A helical surface on which acidic and basic side chains lie among small and nonpolar ones poses a mixed chemical problem: a binder has to accommodate charges of both signs while fitting the uncharged surface between them. Such a site, on the UPF0235 protein CRD36_13150 from Alphaproteobacteria, was the target of an antibody Fv. All structures and effects described here came from computational prediction, and binding was never measured.

Target sequence: MPLTPQEKGVRLAIRLTPKASKNGFGAVEQTADGGAQVKAYVTTVPEDGKANKSLIKLLSKALKIPASQISVASGQTNRNKQILFDGAPDELMRRLGHWIEDLTP

Starting Fv: VH: EVQLVQSGAEVKEPGSSVKVSCKASGGNFRRRAFSWVRQAPGQGLEWMGVIDLIKRTTNYAQKFQGRVTITADESTTTVYMELSSLRSDDTALYYCARQFSFYNSKGQLIALLDPWGQGTLVTVSS VL: AIRMTQSPSSLSASVGDRVTITCRASQSIGTSLNWYQQKPGKAPKVLIYGVTTLESGVPSRFSGSGSGTDFTLTISRLQPEDFATYYCQQHYSSELSFGGGTKVEIK

Folding the sequences together gives this model.
Amino acid sequence: MPLTPQEKGVRLAIRLTPKASKNGFGAVEQTADGGAQVKAYVTTVPEDGKANKSLIKLLSKALKIPASQISVASGQTNRNKQILFDGAPDELMRRLGHWIEDLTP
Amino acid sequence: EVQLVQSGAEVKEPGSSVKVSCKASGGNFRRRAFSWVRQAPGQGLEWMGVIDLIKRTTNYAQKFQGRVTITADESTTTVYMELSSLRSDDTALYYCARQFSFYNSKGQLIALLDPWGQGTLVTVSS
Amino acid sequence: AIRMTQSPSSLSASVGDRVTITCRASQSIGTSLNWYQQKPGKAPKVLIYGVTTLESGVPSRFSGSGSGTDFTLTISRLQPEDFATYYCQQHYSSELSFGGGTKVEIK
């Protein structure tokens, strides 16, 4: 389960691969600690926060959530990131849950 | 984003069968579950069964076990419900609905029927 | 199957009234209960899920409560658009079931 509800939003666990051949999302994968994360791919380089900005833009477009409501909560320089979505937790859990269901195998 | 469009109204003789289609668009059909729910004129909602395309399972309400068959065609993104041995009290509006399961902010599993198709009227002549 | 008993089956009310609808399960279902609203000629739509959570766009005059076997839907100040039929639905079992419905009519 890559989603963690918060008081004022939801955290999403992401494994980001920069310099990919295309932008996109992969499957949910289990982590060694028993958690889960969504694989994400951006074509941008990992320098100067460029990959993070591209990830936020990609998420904003995919989920139709304003980029201003999306931030990197942890892992600014790590491929394993926690992304914070600001908003009503129940609505976000439902919307992100729907989106995760639609991610291909 | 998900839309469900059903086949048109049907008039059937007692003892025959009906097969209603539900064309789904939007998102990943192969990761969906679909329920069928009927509503007789002036009556309440009655759940008939579900097909779960992730688990590749069906589950039918006991009342309809042996008479209902729910199938899916991935190439046309269409779900079907077939009801056999029709009788006059099977006259109803038949809905397909996507069954969506997710966790809420308290970690509880929710299962909803959303969205619904427009319904298909099946009339069994007496 | 888990039997869901709604009461009343119908009620008449005026705009501004407080309306209370009850739903009883034949066994404990925890909080695995949703409410739907259906207007004539239309498919049902989700109103409340997980007993208490309002669907997006549902006005705050709607509220839900309960756990176990007894559940309540309340409309605190009935509006003209609230005249509809309301259904509870359990999902504790893999065999879903609905209550019989409560038709809310104009007095």
């Amino acid at each position: 389960m890559p989603l963690t509800p918060q008081e004022k939003g939801v955290r999403l666990a992401i494994r980001l691969t920069p310099k990919a051949s295309k932008n996109g999302f992969g499957a949910v994968e289990q982590t060694a600690d028993g958690g889960a994360q969504v694989k994400a791919y951006v074509t941008t380089v990992p320098e100067d926060g460029k990959a993070n900005k591209s990830l936020i833009k990609l998420l904003s477009k995919a989920l139709k959530i304003p980029a201003s409501q999306i931030s990197v909560a942890s892992g600014q320089t790590n491929r394993n990131k926690q992304i914070l979505f600001d908003g009503a937790p129940d609505e976000l859990m439902r919307r992100l849950g729907h989106w995760i269901e639609d991610l291909t195998p | 984003e998900v839309q469900l469009v059903q086949s048109g109204a049907e008039v059937k003789e007692p003892g025959s069968s009906v097969k209603v289609s539900c064309k789904a668009s939007g998102g990943n059909f192969r990761r969906r579950a679909f329920s069928w729910v009927r509503q007789a004129p002036g009556q309440g909602l009655e759940w008939m069964g579900v097909i779960d395309l992730i688990k590749r399972t069906t589950n039918y309400a006991q009342k309809f076990q042996g008479r209902v068959t729910i199938t899916a065609d991935e190439s046309t993104t269409t779900v079907y419900m077939e009801l056999s041995s029709l009788r006059s009290d099977d006259t109803a509006l038949y809905y397909c609905a996507r069954q969506f399961s997710f966790y809420n902010s308290k970690g509880q599993l929710i299962a909803l029927l959303d969205p619904w198709g427009q319904g298909t009227l099946v009339t069994v002549s007496s | 199957a888990i039997r869901m008993t709604q009461s009343p089956s119908s009620l008449s009310a005026s705009v501004g009234d407080r309306v209370t609808i009850t739903c009883r399960a034949s066994q404990s279902i925890g909080t695995s209960l949703n409410w739907y609203q259906q207007k004539p000629g239309k498919a049902p739509k989700v109103l409340i899920y997980g007993v208490t959570t309002l669907e997006s766009g549902v006005p705050s005059r709607f509220s839900g409560s309960g756990s176990g076997t007894d559940f309540t839907l309340t409309i605190s100040r009935l509006q003209p658009e609230d005249f509809a039929t309301y259904y509870c639905q359990q999902h504790y079992s893999s065999e879903l079931s609905f209550g019989g419905g409560t038709k809310v009519e104009i007095k």

Antibody residues are labelled VH or VL and numbered sequentially along each chain; residues without a chain label belong to the target. Each mutant was built on, and compared with, the best design at that point, called the reference.

VH F100W + VL T53Y was far inferior by the score. In the starting design, VH Phe100 of CDR-H3 lay against Gly97, His98 and Glu101 on the target helix, and VL Thr53 of CDR-L2 rested on Asp90. Both substitutions added bulk at existing contacts, but the mutant could not be placed reliably, and their effects could not be separated.

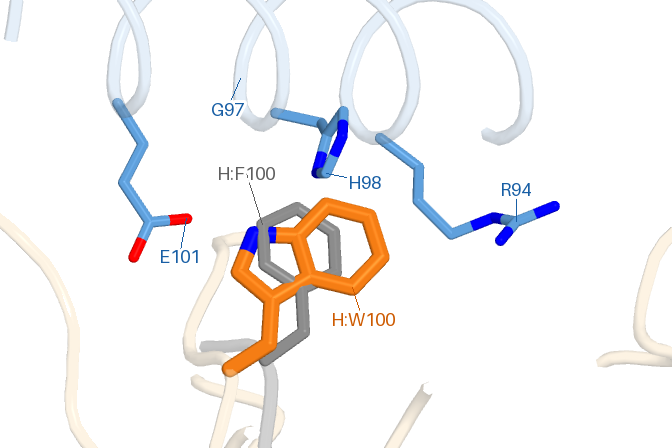
VH F100W is shown with Arg94, Gly97, His98 and Glu101, with the old side chain in gray, the new one in orange and target residues in blue, as in all close-ups. These views use one predicted model apiece and draw its polar contacts as dashes; some don't hold up in repeat predictions, and the text doesn't count them.

VH N104F + S105Q gave a large predicted loss. VH Asn104 had only grazed Asp90 and Met93, whereas VH Ser105 had fitted against Pro89 and Asp90, hydrogen bonding to the latter through both backbone and side chain. No dependable complex emerged, possibly because the larger residues disturbed this close polar fit.

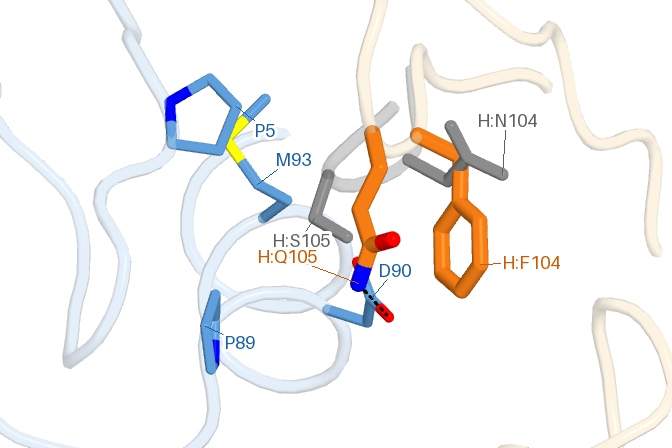
VH N104F and S105Q are shown with Pro5, Pro89, Asp90 and Met93.

With VH G27R + R31Y, predicted affinity decreased sharply. These CDR-H1 positions had made only marginal contact, VH Gly27 with Asp102 and VH Arg31 with Glu101. The mutant's binding mode was uncertain, and such faint original contacts did not explain the size of the loss.

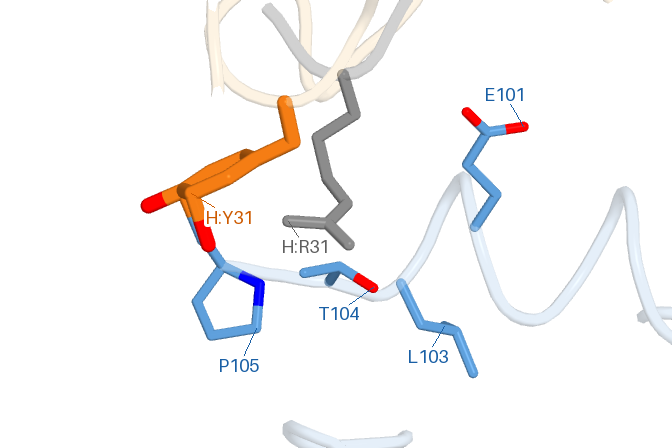
VH R31Y is shown beside Glu101, Leu103, Thr104 and Pro105.

VH L112I left the score essentially unchanged, and the reference was kept. VH Leu112 of CDR-H3 had leaned on Arg94, which the isomeric isoleucine only brushed. Close packing at this spot therefore seemed dispensable, at least with a nonpolar side chain of the same size.

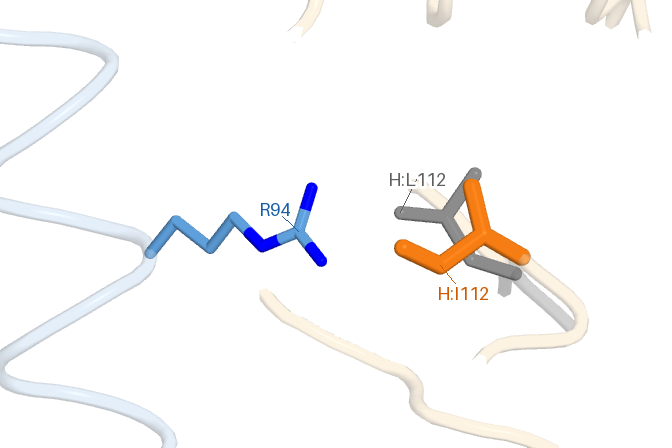
VH L112I is shown next to Arg94.

VH G107K + L109N underperformed in silico. Neither CDR-H3 position had touched the target consistently. VH Lys107 now reached Pro5, on a target strand, while VH Asn109 remained out of contact. Placing a charge near proline, or removing a leucine that supported the loop, may have outweighed the added contact.

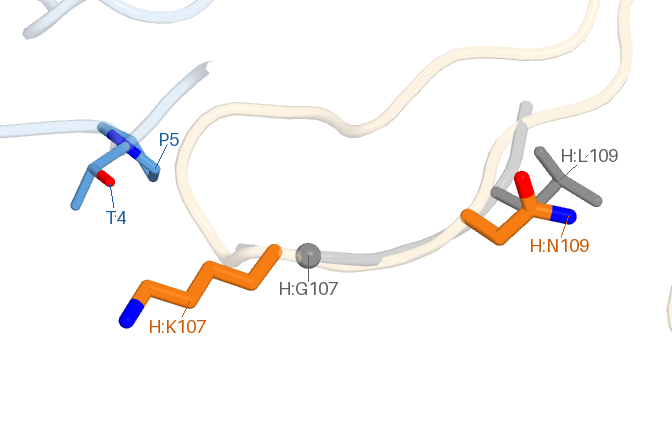
VH G107K and L109N are shown with Thr4 and Pro5.

VH G27Y + F102L was expected to hurt binding severely. It put a large ring in place of the glycine at the edge of Asp102 and removed the ring of VH Phe102, which had lain against Arg94. No reliable pose was obtained. Leucine lacks the flat aromatic face that suits arginine, although the loss of glycine's backbone flexibility could also have contributed.

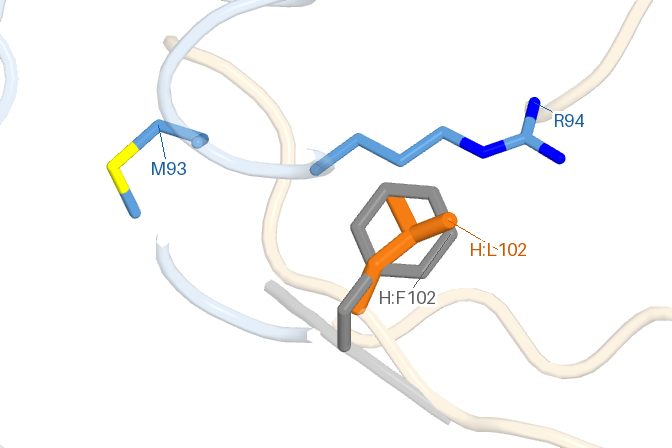
VH F102L, laid onto the earlier design's pose, is shown with Met93 and Arg94.

A large predicted loss followed VH N28D + VL Y49L. VH Asn28 had hydrogen bonded through its backbone to Asp102, and the framework residue VL Tyr49 had skimmed Asp90, Glu91 and Arg94. The mutant's placement was unresolved. Repulsion between the new carboxylate and Asp102 was a plausible cause, but the tyrosine's removal could not be excluded.

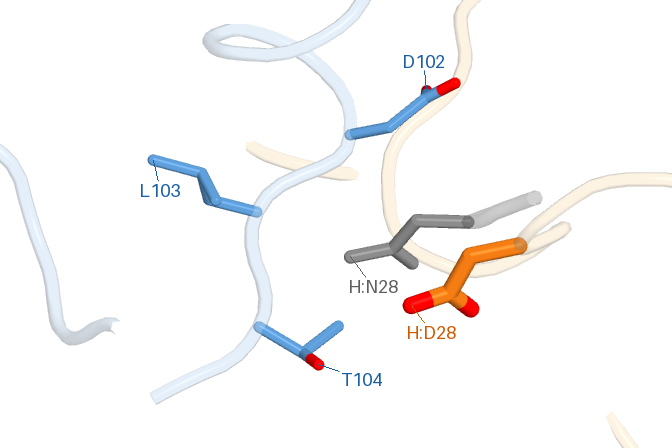
VH N28D is shown near Asp102, Leu103 and Thr104.

VH R31S + I54K outperformed the starting design in silico and became the reference. Where the long VH Arg31 had hardly reached Glu101, the short serine hydrogen bonded to that residue's backbone. In CDR-H2, VH Ile54 had made no lasting contact, whereas lysine formed a hydrogen bond with Thr104. VH Asn28 also gained a bond to the Asp102 backbone, while VH Arg32 lost its salt bridge to Glu101. The pair appeared to suit the exposed polar groups at the end of the helix, though neither substitution was tested alone.

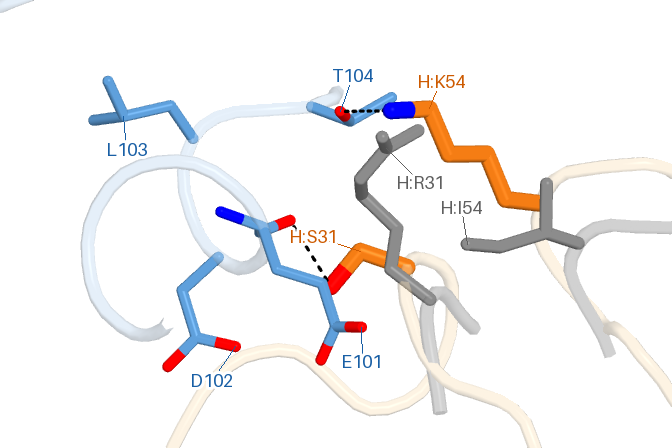
VH R31S and I54K are shown with Glu101, Asp102, Leu103 and Thr104.

Against this reference, VH F100G + S105N was markedly inferior by the score. Glycine kept only a trace of contact with Glu101 in place of the ring's three-residue footprint. VH Asn105 touched Pro5 and still hydrogen bonded to Asp90, but lacked serine's backbone bond and its fit against Pro89 and Asp90. VH Leu112 also lost its packing with Arg94. A new salt bridge from VH Arg98 to Asp102 evidently did not offset these losses.

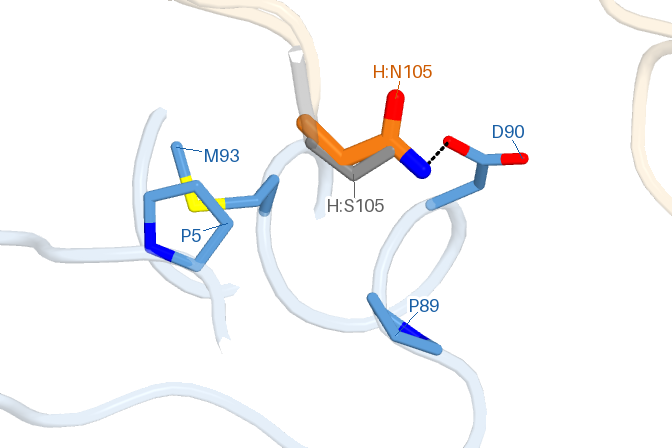
VH S105N is shown among Pro5, Pro89, Asp90 and Met93.

Predicted affinity also decreased steeply with VH F100Q + VL T53Y. VH Gln100 hydrogen bonded to Arg94 and His98 and lay against the histidine, but no longer covered Gly97 or Glu101. VL Tyr53 contacted Asp90, as threonine had, and VH Arg98 gained a salt bridge to Asp102. Glycine leaves a flat, open patch on a helix, which a ring probably covered better than an amide, although the tyrosine may have shared in the loss.

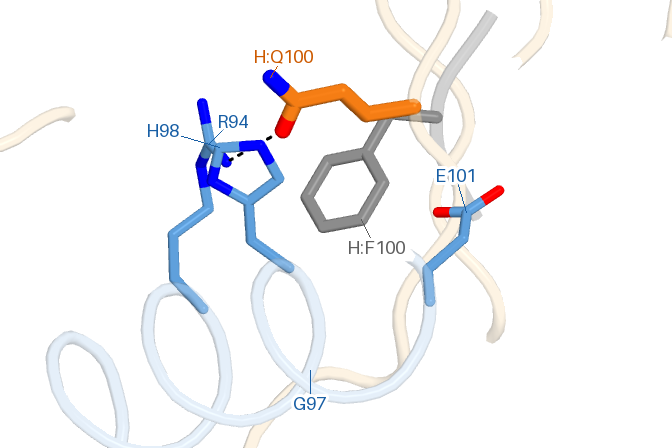
VH F100Q is shown with Arg94, Gly97, His98 and Glu101.

VH R98L alone produced a large predicted loss. This CDR-H3 arginine had hydrogen bonded to His98 and formed a salt bridge with Glu101; leucine could do neither and scarcely met His98. VH Lys54 picked up a salt bridge to Glu101 without rescuing the mutant, suggesting that the placement of the positive charge mattered, along with the bond to histidine.

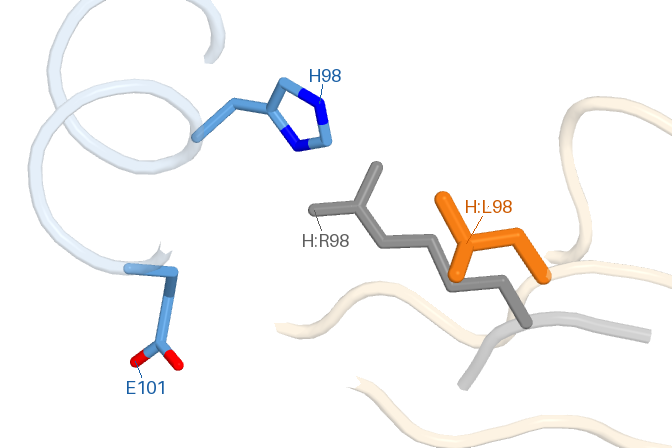
VH R98L is shown facing His98 and Glu101.

VH F102R underperformed badly in silico. The aromatic ring against Arg94 was exchanged for a second positive charge, and no trustworthy complex was modelled. Repulsion was a likely factor, but the earlier leucine-containing mutant had also fared poorly, which was consistent with a preference for the ring itself.

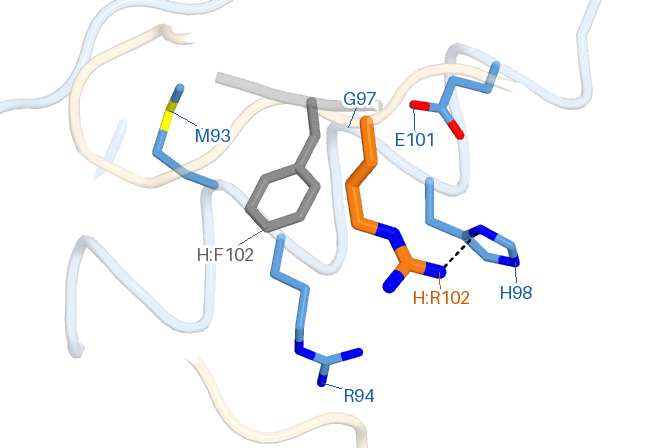
VH F102R is shown with Met93, Arg94, Gly97, His98 and Glu101.

VH F100W, this time on its own, was far inferior by the score. Tryptophan contacted Arg94 and His98, giving up phenylalanine's hold on Gly97 and Glu101, and VH Leu112 lost its packing against Arg94. Aromaticity alone was thus insufficient. Taken with the glycine and glutamine mutants, this pointed to a site matched to the size and shape of phenylalanine.

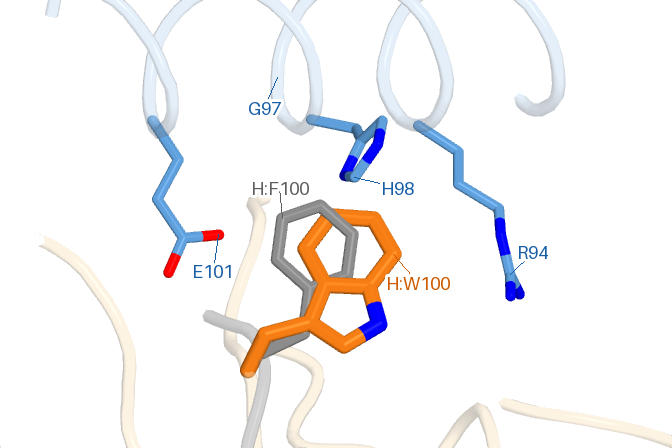
VH F100W is shown against Arg94, Gly97, His98 and Glu101.

VH L112V was expected to hurt binding. Valine made only glancing contact with Arg94, and the loss occurred despite new packing between VH Arg98 and His98. Isoleucine had loosened the same contact at no apparent cost, so that loosening did not explain the result; the smaller valine may have supported the loop less well.

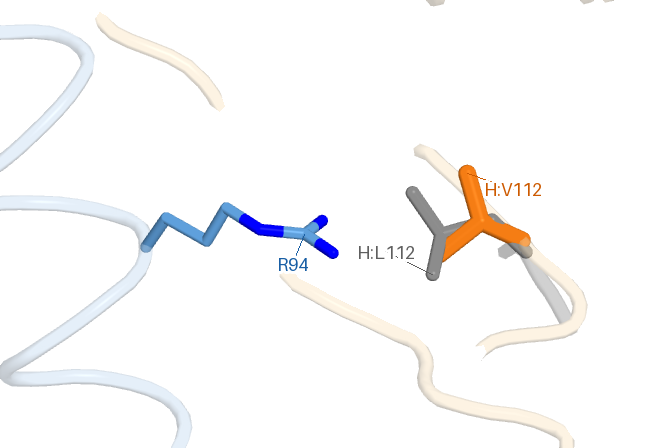
VH L112V is shown beside Arg94.

With VH R32K, predicted affinity increased, and the mutant became the reference. VH Arg32 had been left with a salt bridge to Asp102 only, whereas lysine bridged both Glu101 and Asp102. VH Ser31 also settled against Glu101, and VH Asn28 exchanged its bond to the Asp102 backbone for one made through its own backbone. Since the charge was conserved, the gain probably reflected a better fit of the compact ammonium group between the two carboxylates.

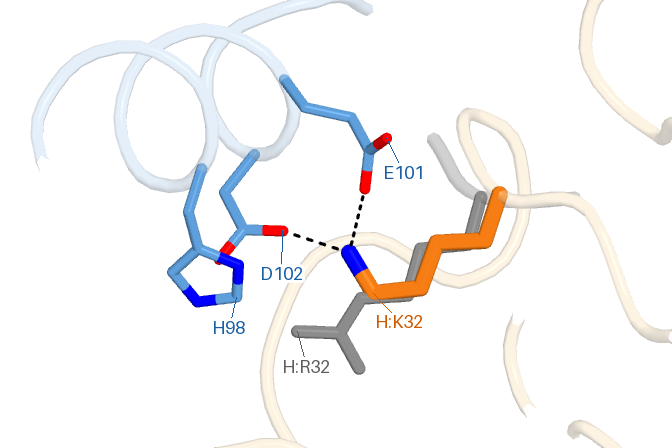
VH R32K is shown with His98, Glu101 and Asp102.

VH K32N + VL T53H resulted in a large predicted loss. The substitutions removed the charge that had paired with Glu101 and Asp102 and put a ring where threonine had met Asp90. The complex could not be modelled with confidence. Loss of both salt bridges was a reasonable explanation, but every mutant with a ring at VL position 53 had also scored poorly.

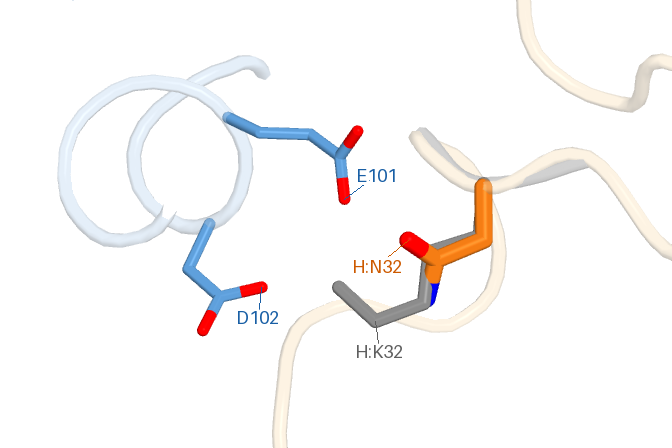
VH K32N, laid onto the earlier design's pose, is shown with Glu101 and Asp102.

VH G107I + L112I was superior by the score and was carried forward. VH Ile107 lay against Pro5, where glycine had made no stable contact, and VH Ile112 again only brushed Arg94. VH Lys54 gained packing with Thr104. Because VH L112I had been neutral in an earlier background, the gain more likely came from VH Ile107. Lysine had reached Pro5 too, but an uncharged hydrocarbon side chain may better suit the proline ring.

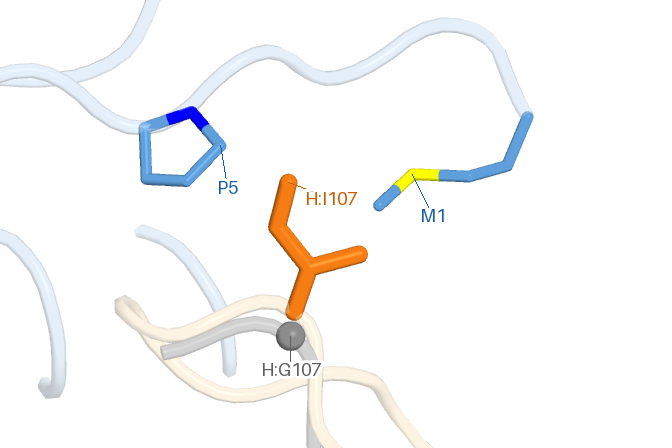
VH G107I is shown with Met1 and Pro5.

This last mutant was the best design overall. It carried VH R31S + R32K + I54K + G107I + L112I with an unchanged VL, had a confidently modelled interface, and far outperformed the starting design in silico.

Final Fv: VH: EVQLVQSGAEVKEPGSSVKVSCKASGGNFRSKAFSWVRQAPGQGLEWMGVIDLKKRTTNYAQKFQGRVTITADESTTTVYMELSSLRSDDTALYYCARQFSFYNSKIQLIAILDPWGQGTLVTVSS VL: AIRMTQSPSSLSASVGDRVTITCRASQSIGTSLNWYQQKPGKAPKVLIYGVTTLESGVPSRFSGSGSGTDFTLTISRLQPEDFATYYCQQHYSSELSFGGGTKVEIK

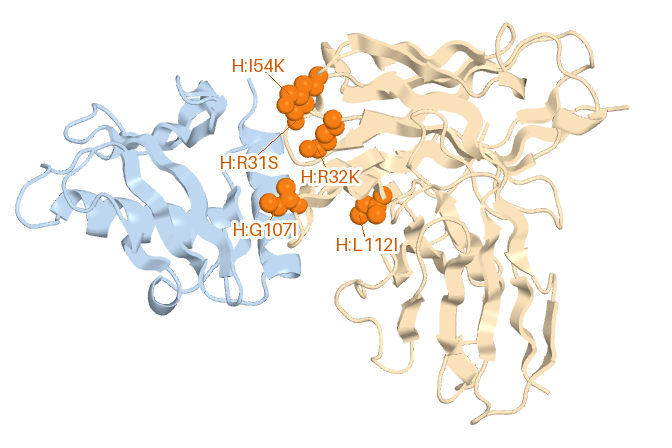
The whole final complex is shown with the target in pale blue, the binder in pale orange and side chains that differ from the start as orange spheres.

For this target, the predictions favored positive charge at the acidic end of the helix, with VH Lys32 spanning Glu101 and Asp102 and VH Arg98 engaging His98 and Glu101. They favored phenylalanine at VH 100, over Gly97 and His98, and at VH 102, against Arg94. That arginine also paired with VH Asp114 and VL Glu55, which, like VH Tyr103 on Met1, were never varied. On the less direct evidence of paired substitutions, small polar residues suited Asp90 (VH Ser105 and VL Thr53) and the Glu101 backbone (VH Ser31), lysine at VH 54 suited Thr104, and isoleucine at VH 107 suited Pro5.

The predictions argued against resizing VH Phe100, placing a positive charge at VH 102, neutralizing VH Arg98, and shrinking VH 112 below leucine or isoleucine. More tentatively, they disfavored an uncharged residue at VH 32, an acid at VH 28, and bulkier residues at VH 27, VH 105 or VL 53.